# Side-chain swaps in a nanobody against GD24071

The target is GD24071, a protein from the fly group Cyclorrhapha. The sequence used here may be just one of its domains.

Target sequence: MQNASQNYFQRLKRRMTRLFVTTRWDDTIKRLMGTIERLGGYTCKFGDDGVVTVSTVDRNKLRLVFKAHIIEMDGKILVDCRLSKGCGLEFKRRFIKIKNALEDIVLKGPTTWPIAIATNSVP

Starting nanobody (VHH): QVQLVESGGGLVQPGGSLRLSCAASGFTLDRYSMGWFRQDPGKEREFVAALLSVIDYRAYADSVKGRFTISRDNAKNTLYLQMNNPKPEDTAVYYCARPRHSGFSKKLERFAYWGQGTQVTVSS

The predicted pose of the binder on its target:
């Protein structure tokens, strides 16, 4: 019971902040950064490590930082967002707005992409 | 099928300028992160500059920041390295490079396609 409930919540958490997309890697970077800029209130930077770092101030005036990793695997592109600093609930609310704004490029439902990448979501 | 051909190398005096070109064929240059590397005899190639065209992101080695500029001309499918105020330490064979896969990196091992190189010599 508890093990199954904990695994279910862990899977939901990973799915909620991870997106499979239909666009190529470079187009995904451009679309993600452009979308975040249009939403406003963010500092959005691409770095030498190939990671997009997104910063803002949450409703409680606290710094919120998360990082998006865009990974090419088996012909598909994964956008994996991870909280770096700040409140987890505020991060999830911001992620939902970003995901909704990217809805036209998000793959719906299961793909051929293997479950094995779930190990990359463990900090 | 993928080819990169560098040109524009030569002898330059300190404080002068030189522009290197890299003609690309077999792929569209703006779809990949492109890099310039250089190599002294007996040493490994070292990173000089990289460009990710879709977001106009440019990265430079600390030793060339403010002096070198990477750019491209998509109509000619050509990458450039503008070398201003070169120093004797910039003397090397310069290589244009493309990674095998999508992604951005400054690391030598991520690049799979290379040109033949063009010699730049900065007189002392």
């Amino acid at each position: 019971m508890q093990n199954a409930s904990q695994n279910y919540f862990q899977r939901l958490k990973r799915r909620m902040t991870r997106l499979f997309v239909t666009t190529r890697w470079d187009d995904t970077i451009k679309r993600l950064m452009g979308t975040i800029e249009r939403l406003g209130g963010y500092t959005c930077k691409f770095g030498d490590d190939g990671v997009v770092t997104v910063s803002t101030v949450d409703r409680n005036k606290l710094r919120l930082v998360f990082k998006a990793h865009i990974i090419e695997m088996d012909g598909k592109i994964l956008v994996d967002c991870r909280l770096s600093k700040g409140c987890g609930l505020e991060f999830k609310r911001r992620f939902i707005k970003i995901k909704n704004a990217l809805e036209d490029i998000v793959l719906k439902g299961p793909t051929t992409w293997p479950i094995a990448i779930a190990t990359n979501s463990v900090p | 099928q993928v080819q990169l051909v560098e040109s524009g190398g030569g002898l330059v005096q300190p404080g002068g300028s030189l522009r290197l070109s890299c003609a690309a064929s077999g792929f569209t240059l703006d779809r990949y992160s492109m890099g310039w590397f250089r190599q002294d005899p007996g040493k490994e190639r070292e990173f000089v500059a990289a460009l990710l065209s879709v977001i106009d992101y440019r990265a430079y080695a600390d030793s060339v920041k403010g002096r070198f500029t990477i750019s491209r001309d998509n109509a000619k499918n050509t990458l450039y390295l503008q070398m201003n105020n070169p120093k004797p330490e910039d003397t090397a064979v310069y290589y244009c490079a493309r990674p095998r896969h999508s992604g951005f990196s400054k690391k030598l091992e991520r690049f799979a396609y290379w040109g033949q190189g063009t010699q730049v010599t900065v007189s002392s």

The site on the target spans helical residues W25, D26, D27, I29, K30 and M33, strand residues F46, G47, G50 and E72, and loop residues R24 and D48. Numbering runs sequentially along each chain, with no antibody scheme. Every structure and binding outcome here comes from computation, not experiment.

The starting binder uses all three of its CDR loops: R31 in CDR1, L52, V54, I55 and Y57 in CDR2, and S102, F104 and K106 in CDR3. Each variant is built from and compared with the baseline, the best design so far. Swaps always refer to binder residues.

## R31->K and F104->W

The interaction made by this variant is predicted to gain strength over the starting design. In CDR3, F104 lies against target F46 and D48. The larger W104 keeps both, reaches target G50 and hydrogen bonds to the D48 backbone, which phenylalanine's side chain cannot do.

In CDR1, R31 forms salt bridges with target D26 and D27 while resting against the like-charged R24. K31 keeps only the D26 bridge. Binder S102 also loses its contacts with target W25 and E72. The tryptophan is a plausible source of the gain, but this variant cannot separate the swaps. Both enter the baseline.

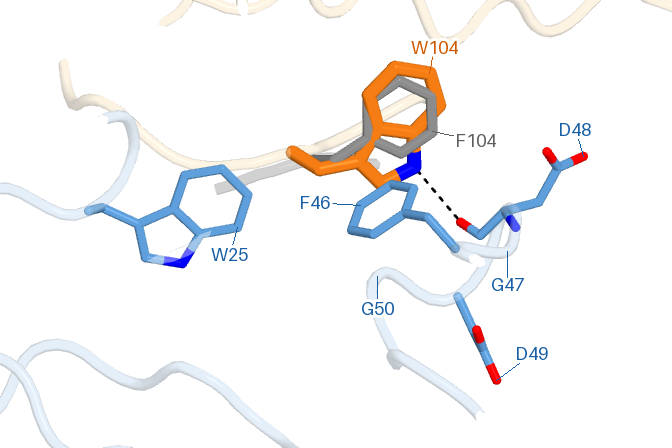
F104->W near target W25, F46, D48 and G50, with the old side chain gray, the new one orange and target residues blue. Each close-up shows one of several predicted models, with close polar atoms joined by dashes; only those that persist from model to model count as bonds in the text.

## Y32->N and Y57->R

Introduced together, these swaps greatly impair predicted binding, and the variant has no reliable pose. Y32 in CDR1 has no consistent contact with the target. Y57 in CDR2 lies across target F46, G47 and D48, and hydrogen bonds to both the side chain and backbone of D48. That makes Y57 the likelier loss, although Y32 could matter indirectly. Neither swap is kept.

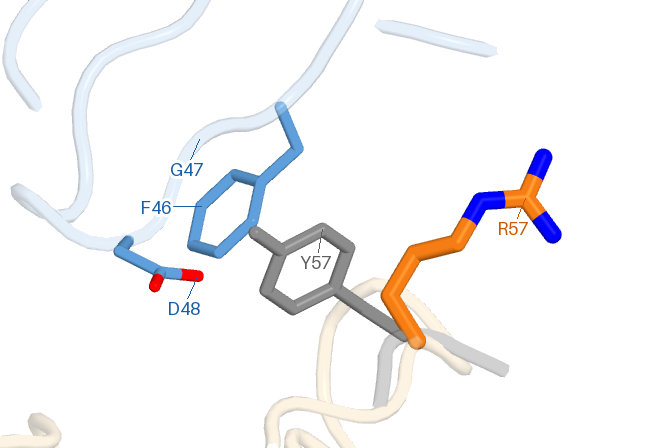
Y57->R near target F46, G47 and D48, with the variant overlaid on the earlier design's pose.

## G103->R

With G103->R, the modelled association seems to improve. Glycine at this CDR3 position only grazes target W25, whereas arginine settles against it. A long, positively charged side chain suits the face of an indole ring, which may explain the gain.

Nearby, binder K31 gains a backbone hydrogen bond to target R24, and binder S102 now touches and hydrogen bonds to target D26. W104 loses its contact with target G50. R103 joins the baseline.

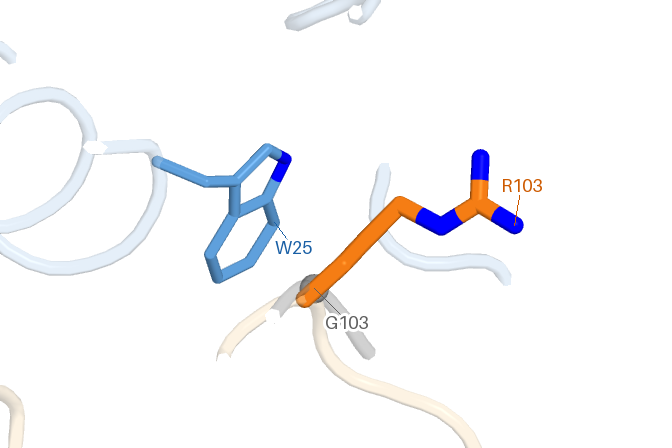
G103->R beside target W25.

## K31->I and S102->R

This variant's predicted interaction loses much of the baseline's strength, and it cannot be placed with confidence. In the current baseline, K31 pairs with target D27, and the small S102 hydrogen bonds to target D26. Isoleucine cannot form a salt bridge, and arginine may be crowded where serine fits. Either could be responsible, and both are dropped.

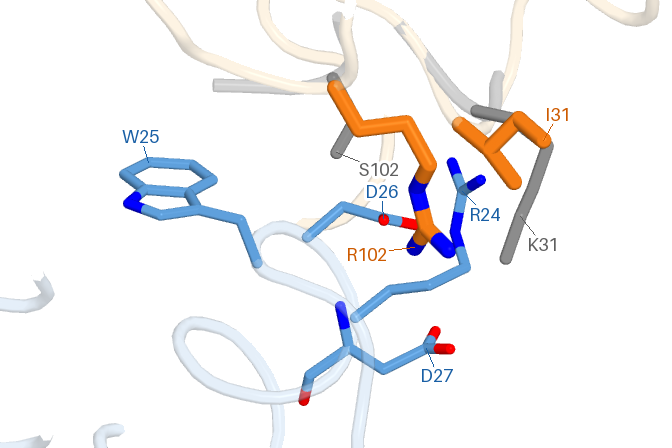
S102->R and K31->I near target R24, W25, D26 and D27, overlaid on the earlier design's pose.

## Y57->N

Y57->N severely impairs computed binding and leaves no dependable pose. Asparagine can form hydrogen bonds, but it is shorter than tyrosine and has no ring to spread over target F46 and G47. Polarity alone appears insufficient, so Y57 stays.

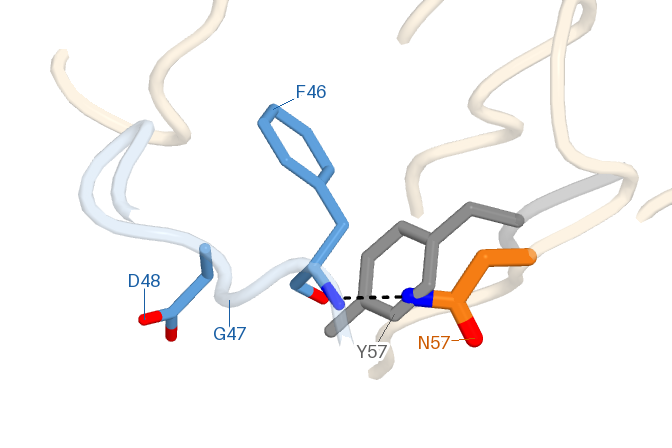
Y57->N beside target F46, G47 and D48.

## K106->R

With K106->R, the predicted association seems to deteriorate. Both side chains at this CDR3 position rest against target D48 and form a salt bridge with it, so the local contacts do not explain the decline. The one visible loss is elsewhere, in the bridge from binder K31 to target D27. The baseline keeps K106.

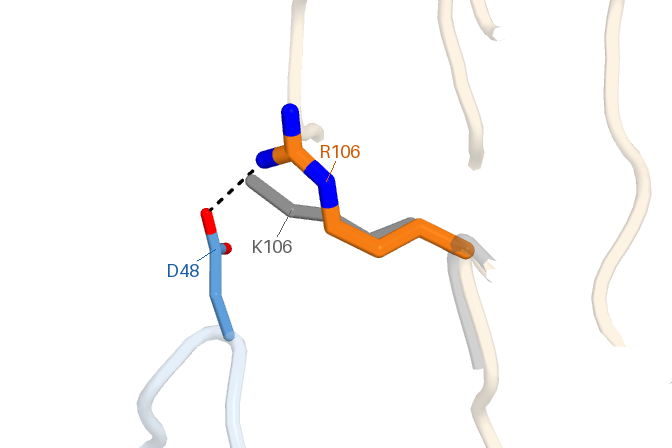
K106->R beside target D48.

## Y57->E

The interaction made by the Y57->E variant is predicted to be far weaker than the baseline's, with no trustworthy pose. Glutamate removes the ring that covers target F46 and G47. It also puts a negative charge where tyrosine hydrogen bonds to the acidic D48, so repulsion probably compounds the loss. The swap is discarded.

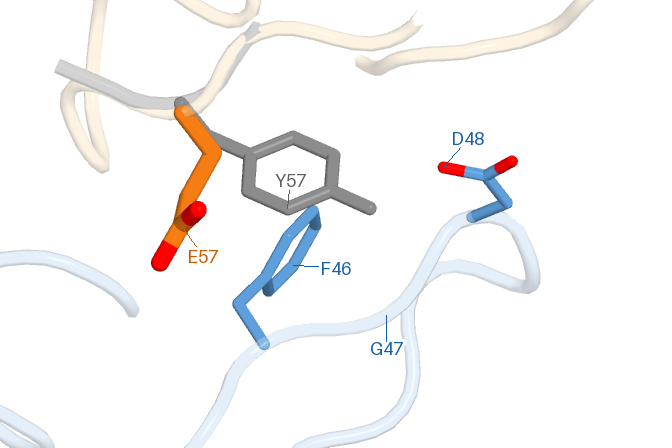
Y57->E near target F46, G47 and D48, overlaid on the earlier design's pose.

## K31->R

Restoring arginine at position 31 improves predicted binding. K31 forms a salt bridge with target D27 alone, while the broader guanidinium group of R31 engages both D26 and D27. The backbone hydrogen bond to target R24 remains, and R31 also rests against that residue. The two acids seem to outweigh the cost of bringing like charges together.

R31 returns to the baseline. Its advantage here suggests that W104 drove the earlier gain from R31->K and F104->W, although position 103 has changed since then.

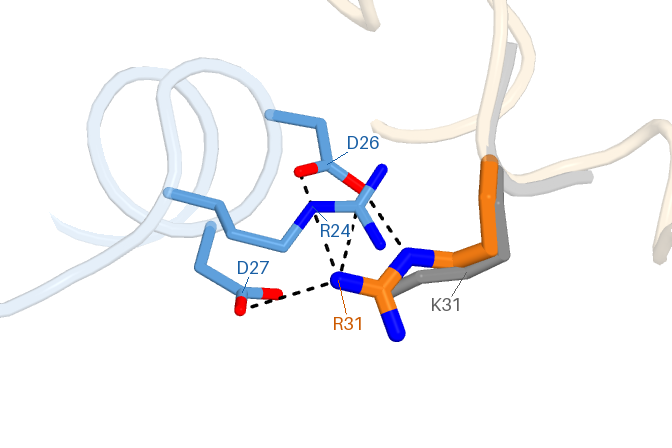
K31->R among target R24, D26 and D27.

## W104->P

With W104->P, the modelled association seems to deteriorate sharply, and no convincing pose emerges. W104 now lies against target W25 and F46 and hydrogen bonds to the D48 backbone. Proline offers neither the aromatic surface nor the hydrogen bond donor, and its rigid backbone may also distort CDR3. W104 stays.

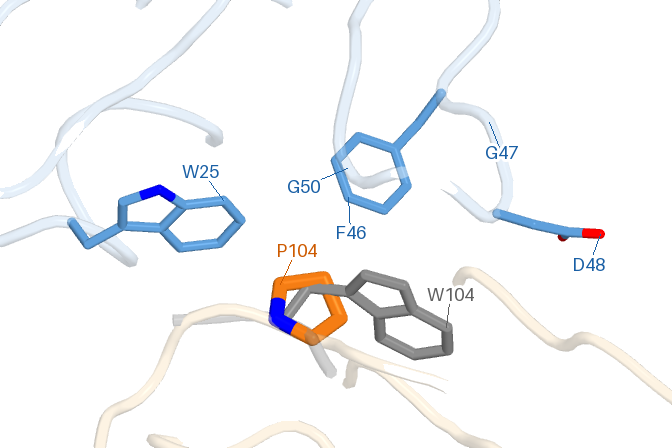
W104->P near target W25, F46, G47, D48 and G50.

## Y57->D

The Y57->D variant is expected to lose a great deal of strength against the baseline, and its placement is uncertain. Aspartate brings the same charge as glutamate toward target D48, with even less reach across F46 and G47. Neutral asparagine also fares badly, so charge is unlikely to be the whole explanation. The baseline is unchanged.

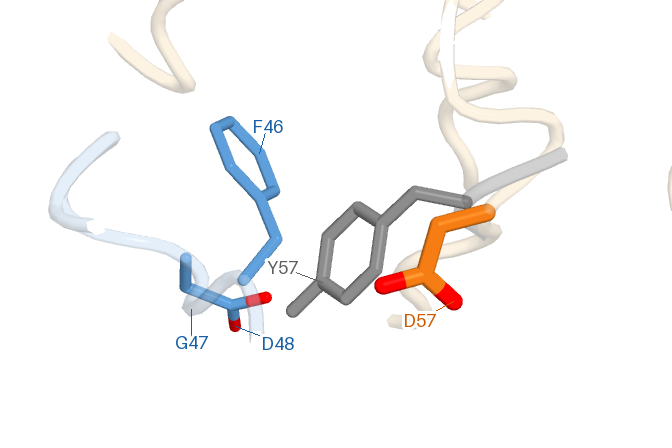
Y57->D near target F46, G47 and D48, overlaid on the earlier design's pose.

## R31->L

When introduced into this binder, R31->L greatly impairs predicted binding and yields no reliable pose. Leucine removes the charge clash with target R24, but it cannot pair with D26 or D27. Together with the lysine result, this suggests that position 31 needs a positive charge facing those acids. R31 stays.

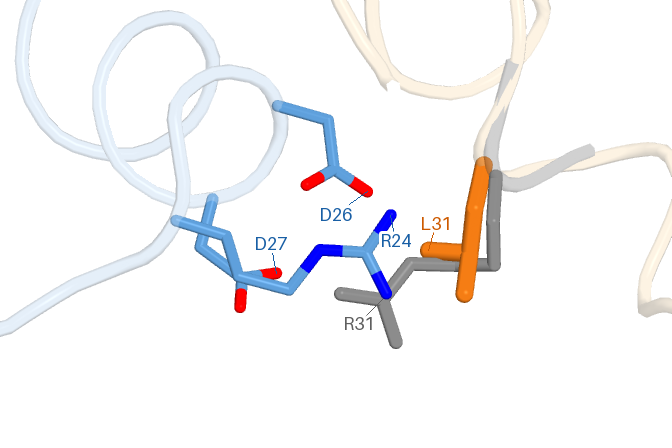
R31->L near target R24, D26 and D27, overlaid on the earlier design's pose.

## W104->I

With W104->I, the computed association seems to weaken greatly. Isoleucine still touches target F46, but gives up tryptophan's contact with W25 and its hydrogen bond to the D48 backbone. Binder R31 also loses its bridge to target D26. Hydrophobicity alone seems inadequate at a position where a broad aromatic ring fits. The swap is not kept.

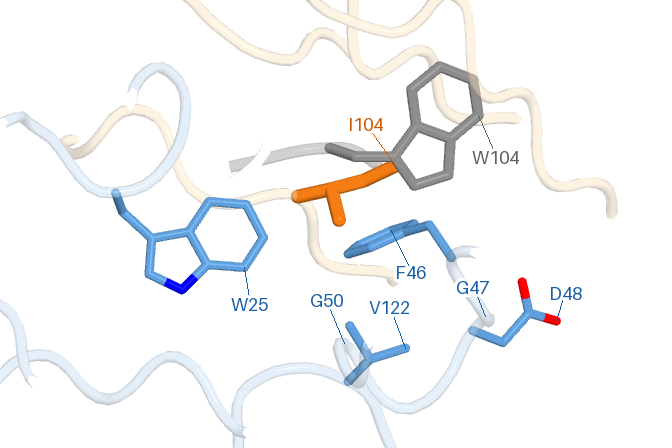
W104->I near target W25, F46, G47, D48 and G50.

## Y57->R

The interaction made by Y57->R on its own is predicted to fall far below the baseline's. Arginine could in principle pair with target D48, but here it only brushes M33, and all of tyrosine's contacts with F46, G47 and D48 disappear.

The disruption spreads: binder R31 loses its contact with target R24 and its bridge to D26, and binder L52 leaves target W25. Y57 may therefore help seat the whole interface. This swap could account for the earlier decline without Y32->N, and it is again discarded.

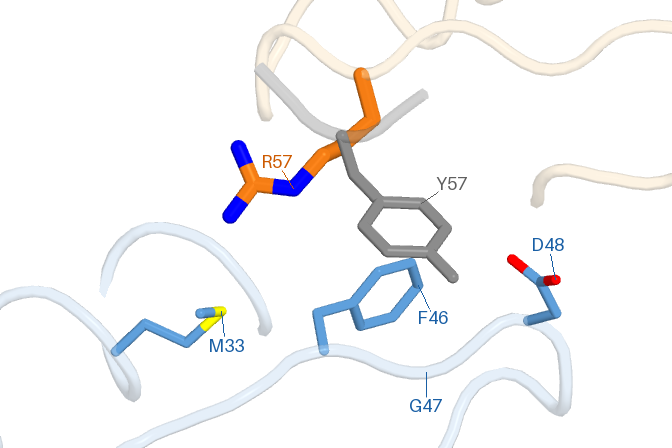
Y57->R near target M33, F46, G47 and D48.

## V54->R and S102->Y

Together, these swaps impair modelled binding. In CDR2, R54 keeps valine's contacts with target D26 and K30 and adds salt bridges to D26 and D27. In CDR3, Y102 trades serine's contact with D26 for packing and a hydrogen bond with target R24. Binder R103 gains a bridge to target E72, while R31 loses its backbone hydrogen bond to R24.

The added contacts do not explain the decline. R54 may compete with R31 for the same acids or be repelled by target K30, but neither swap is tested alone. Both are dropped.

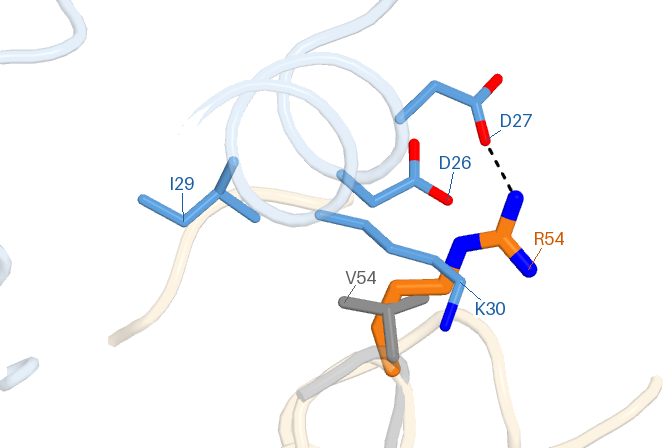
V54->R near target D26, D27, I29 and K30.

## Y57->V

With Y57->V, the predicted association seems to deteriorate steeply. Valine retains contact with target F46, but loses G47, D48 and both hydrogen bonds. A small hydrophobic group apparently does only part of tyrosine's job, so Y57 remains.

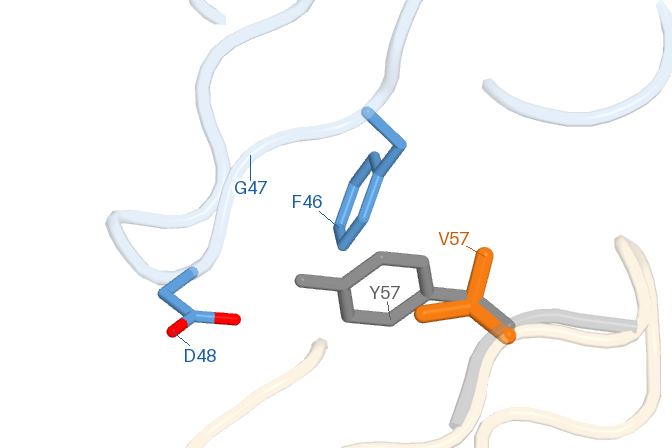
Y57->V beside target F46, G47 and D48.

## Y57->T

The Y57->T variant is predicted to bind far more weakly than the baseline, and no pose is well supported. Threonine has a hydroxyl, as tyrosine does, but holds it close to the backbone. It probably cannot cover target F46 and G47 while also reaching D48. The baseline stands.

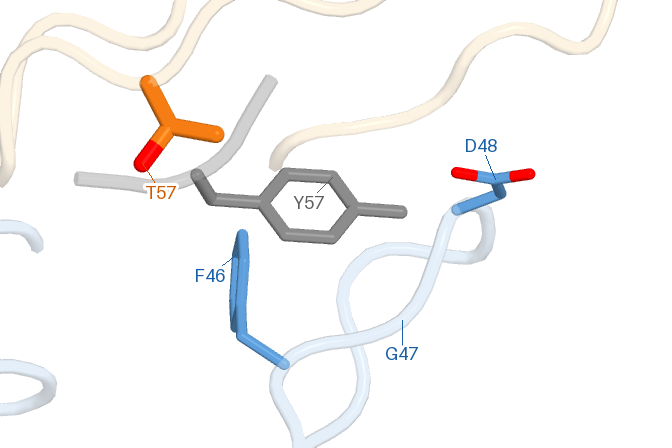
Y57->T beside target F46, G47 and D48.

## R31->K and V54->F

Introduced together, these swaps severely impair computed binding and leave the pose unresolved. R31 bridges target D26 and D27, while the compact V54 sits against D26 and K30. Lysine at 31 is compatible with a pose in earlier baselines, so crowding by F54 is a reasonable suspect, though it is not isolated. Neither swap is kept.

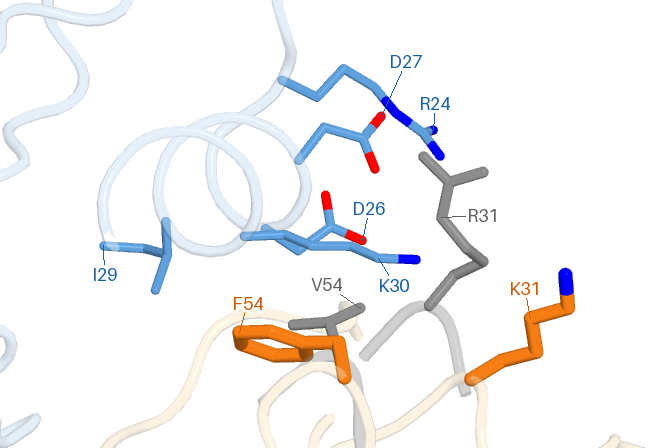
V54->F and R31->K near target R24, D26, D27, I29 and K30.

## The resulting design

The best design overall is the baseline reached with K31->R. Since that swap restores the original residue, it differs from the start only by G103->R and F104->W. It is predicted to bind far better than the starting nanobody, with a confidently modelled interface.

Final sequence: QVQLVESGGGLVQPGGSLRLSCAASGFTLDRYSMGWFRQDPGKEREFVAALLSVIDYRAYADSVKGRFTISRDNAKNTLYLQMNNPKPEDTAVYYCARPRHSRWSKKLERFAYWGQGTQVTVSS

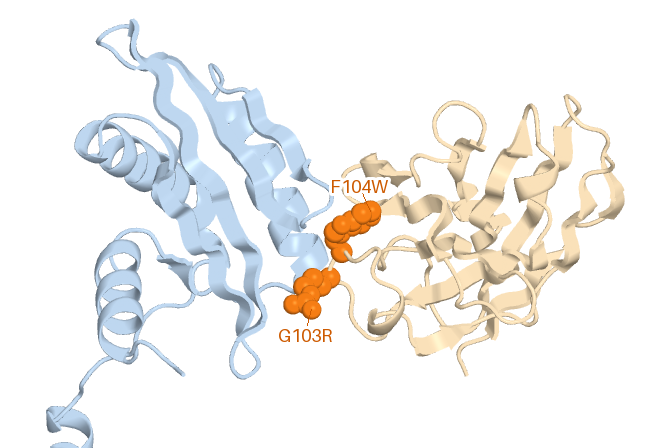
The whole final complex, with the target pale blue, the binder pale orange and side chains that differ from the start as orange spheres.

## What this target wants from a binder

The predictions favor two aromatic side chains that also form hydrogen bonds. Binder Y57 covers target F46 and G47 while bonding to D48, and every replacement tried is far worse, whether acidic, basic, polar or aliphatic. Binder W104 contacts target W25 and F46 and bonds to the D48 backbone, a role that isoleucine and proline do not fill.

Around these, the predictions favor positive charge at specific positions: arginine at 31 facing target D26 and D27, arginine at 103 against W25, and lysine rather than arginine at 106 beside D48. Binder L52 and I55 supply hydrophobic contact with target W25, I29, M33 and F46, though neither is varied here.

The models argue against removing the aromatic rings at 57 and 104 or the charge at 31. Bulky residues at 54 and 102 also look unfavorable, but that evidence comes only from paired swaps. Extra salt bridges do not by themselves guarantee better predicted binding.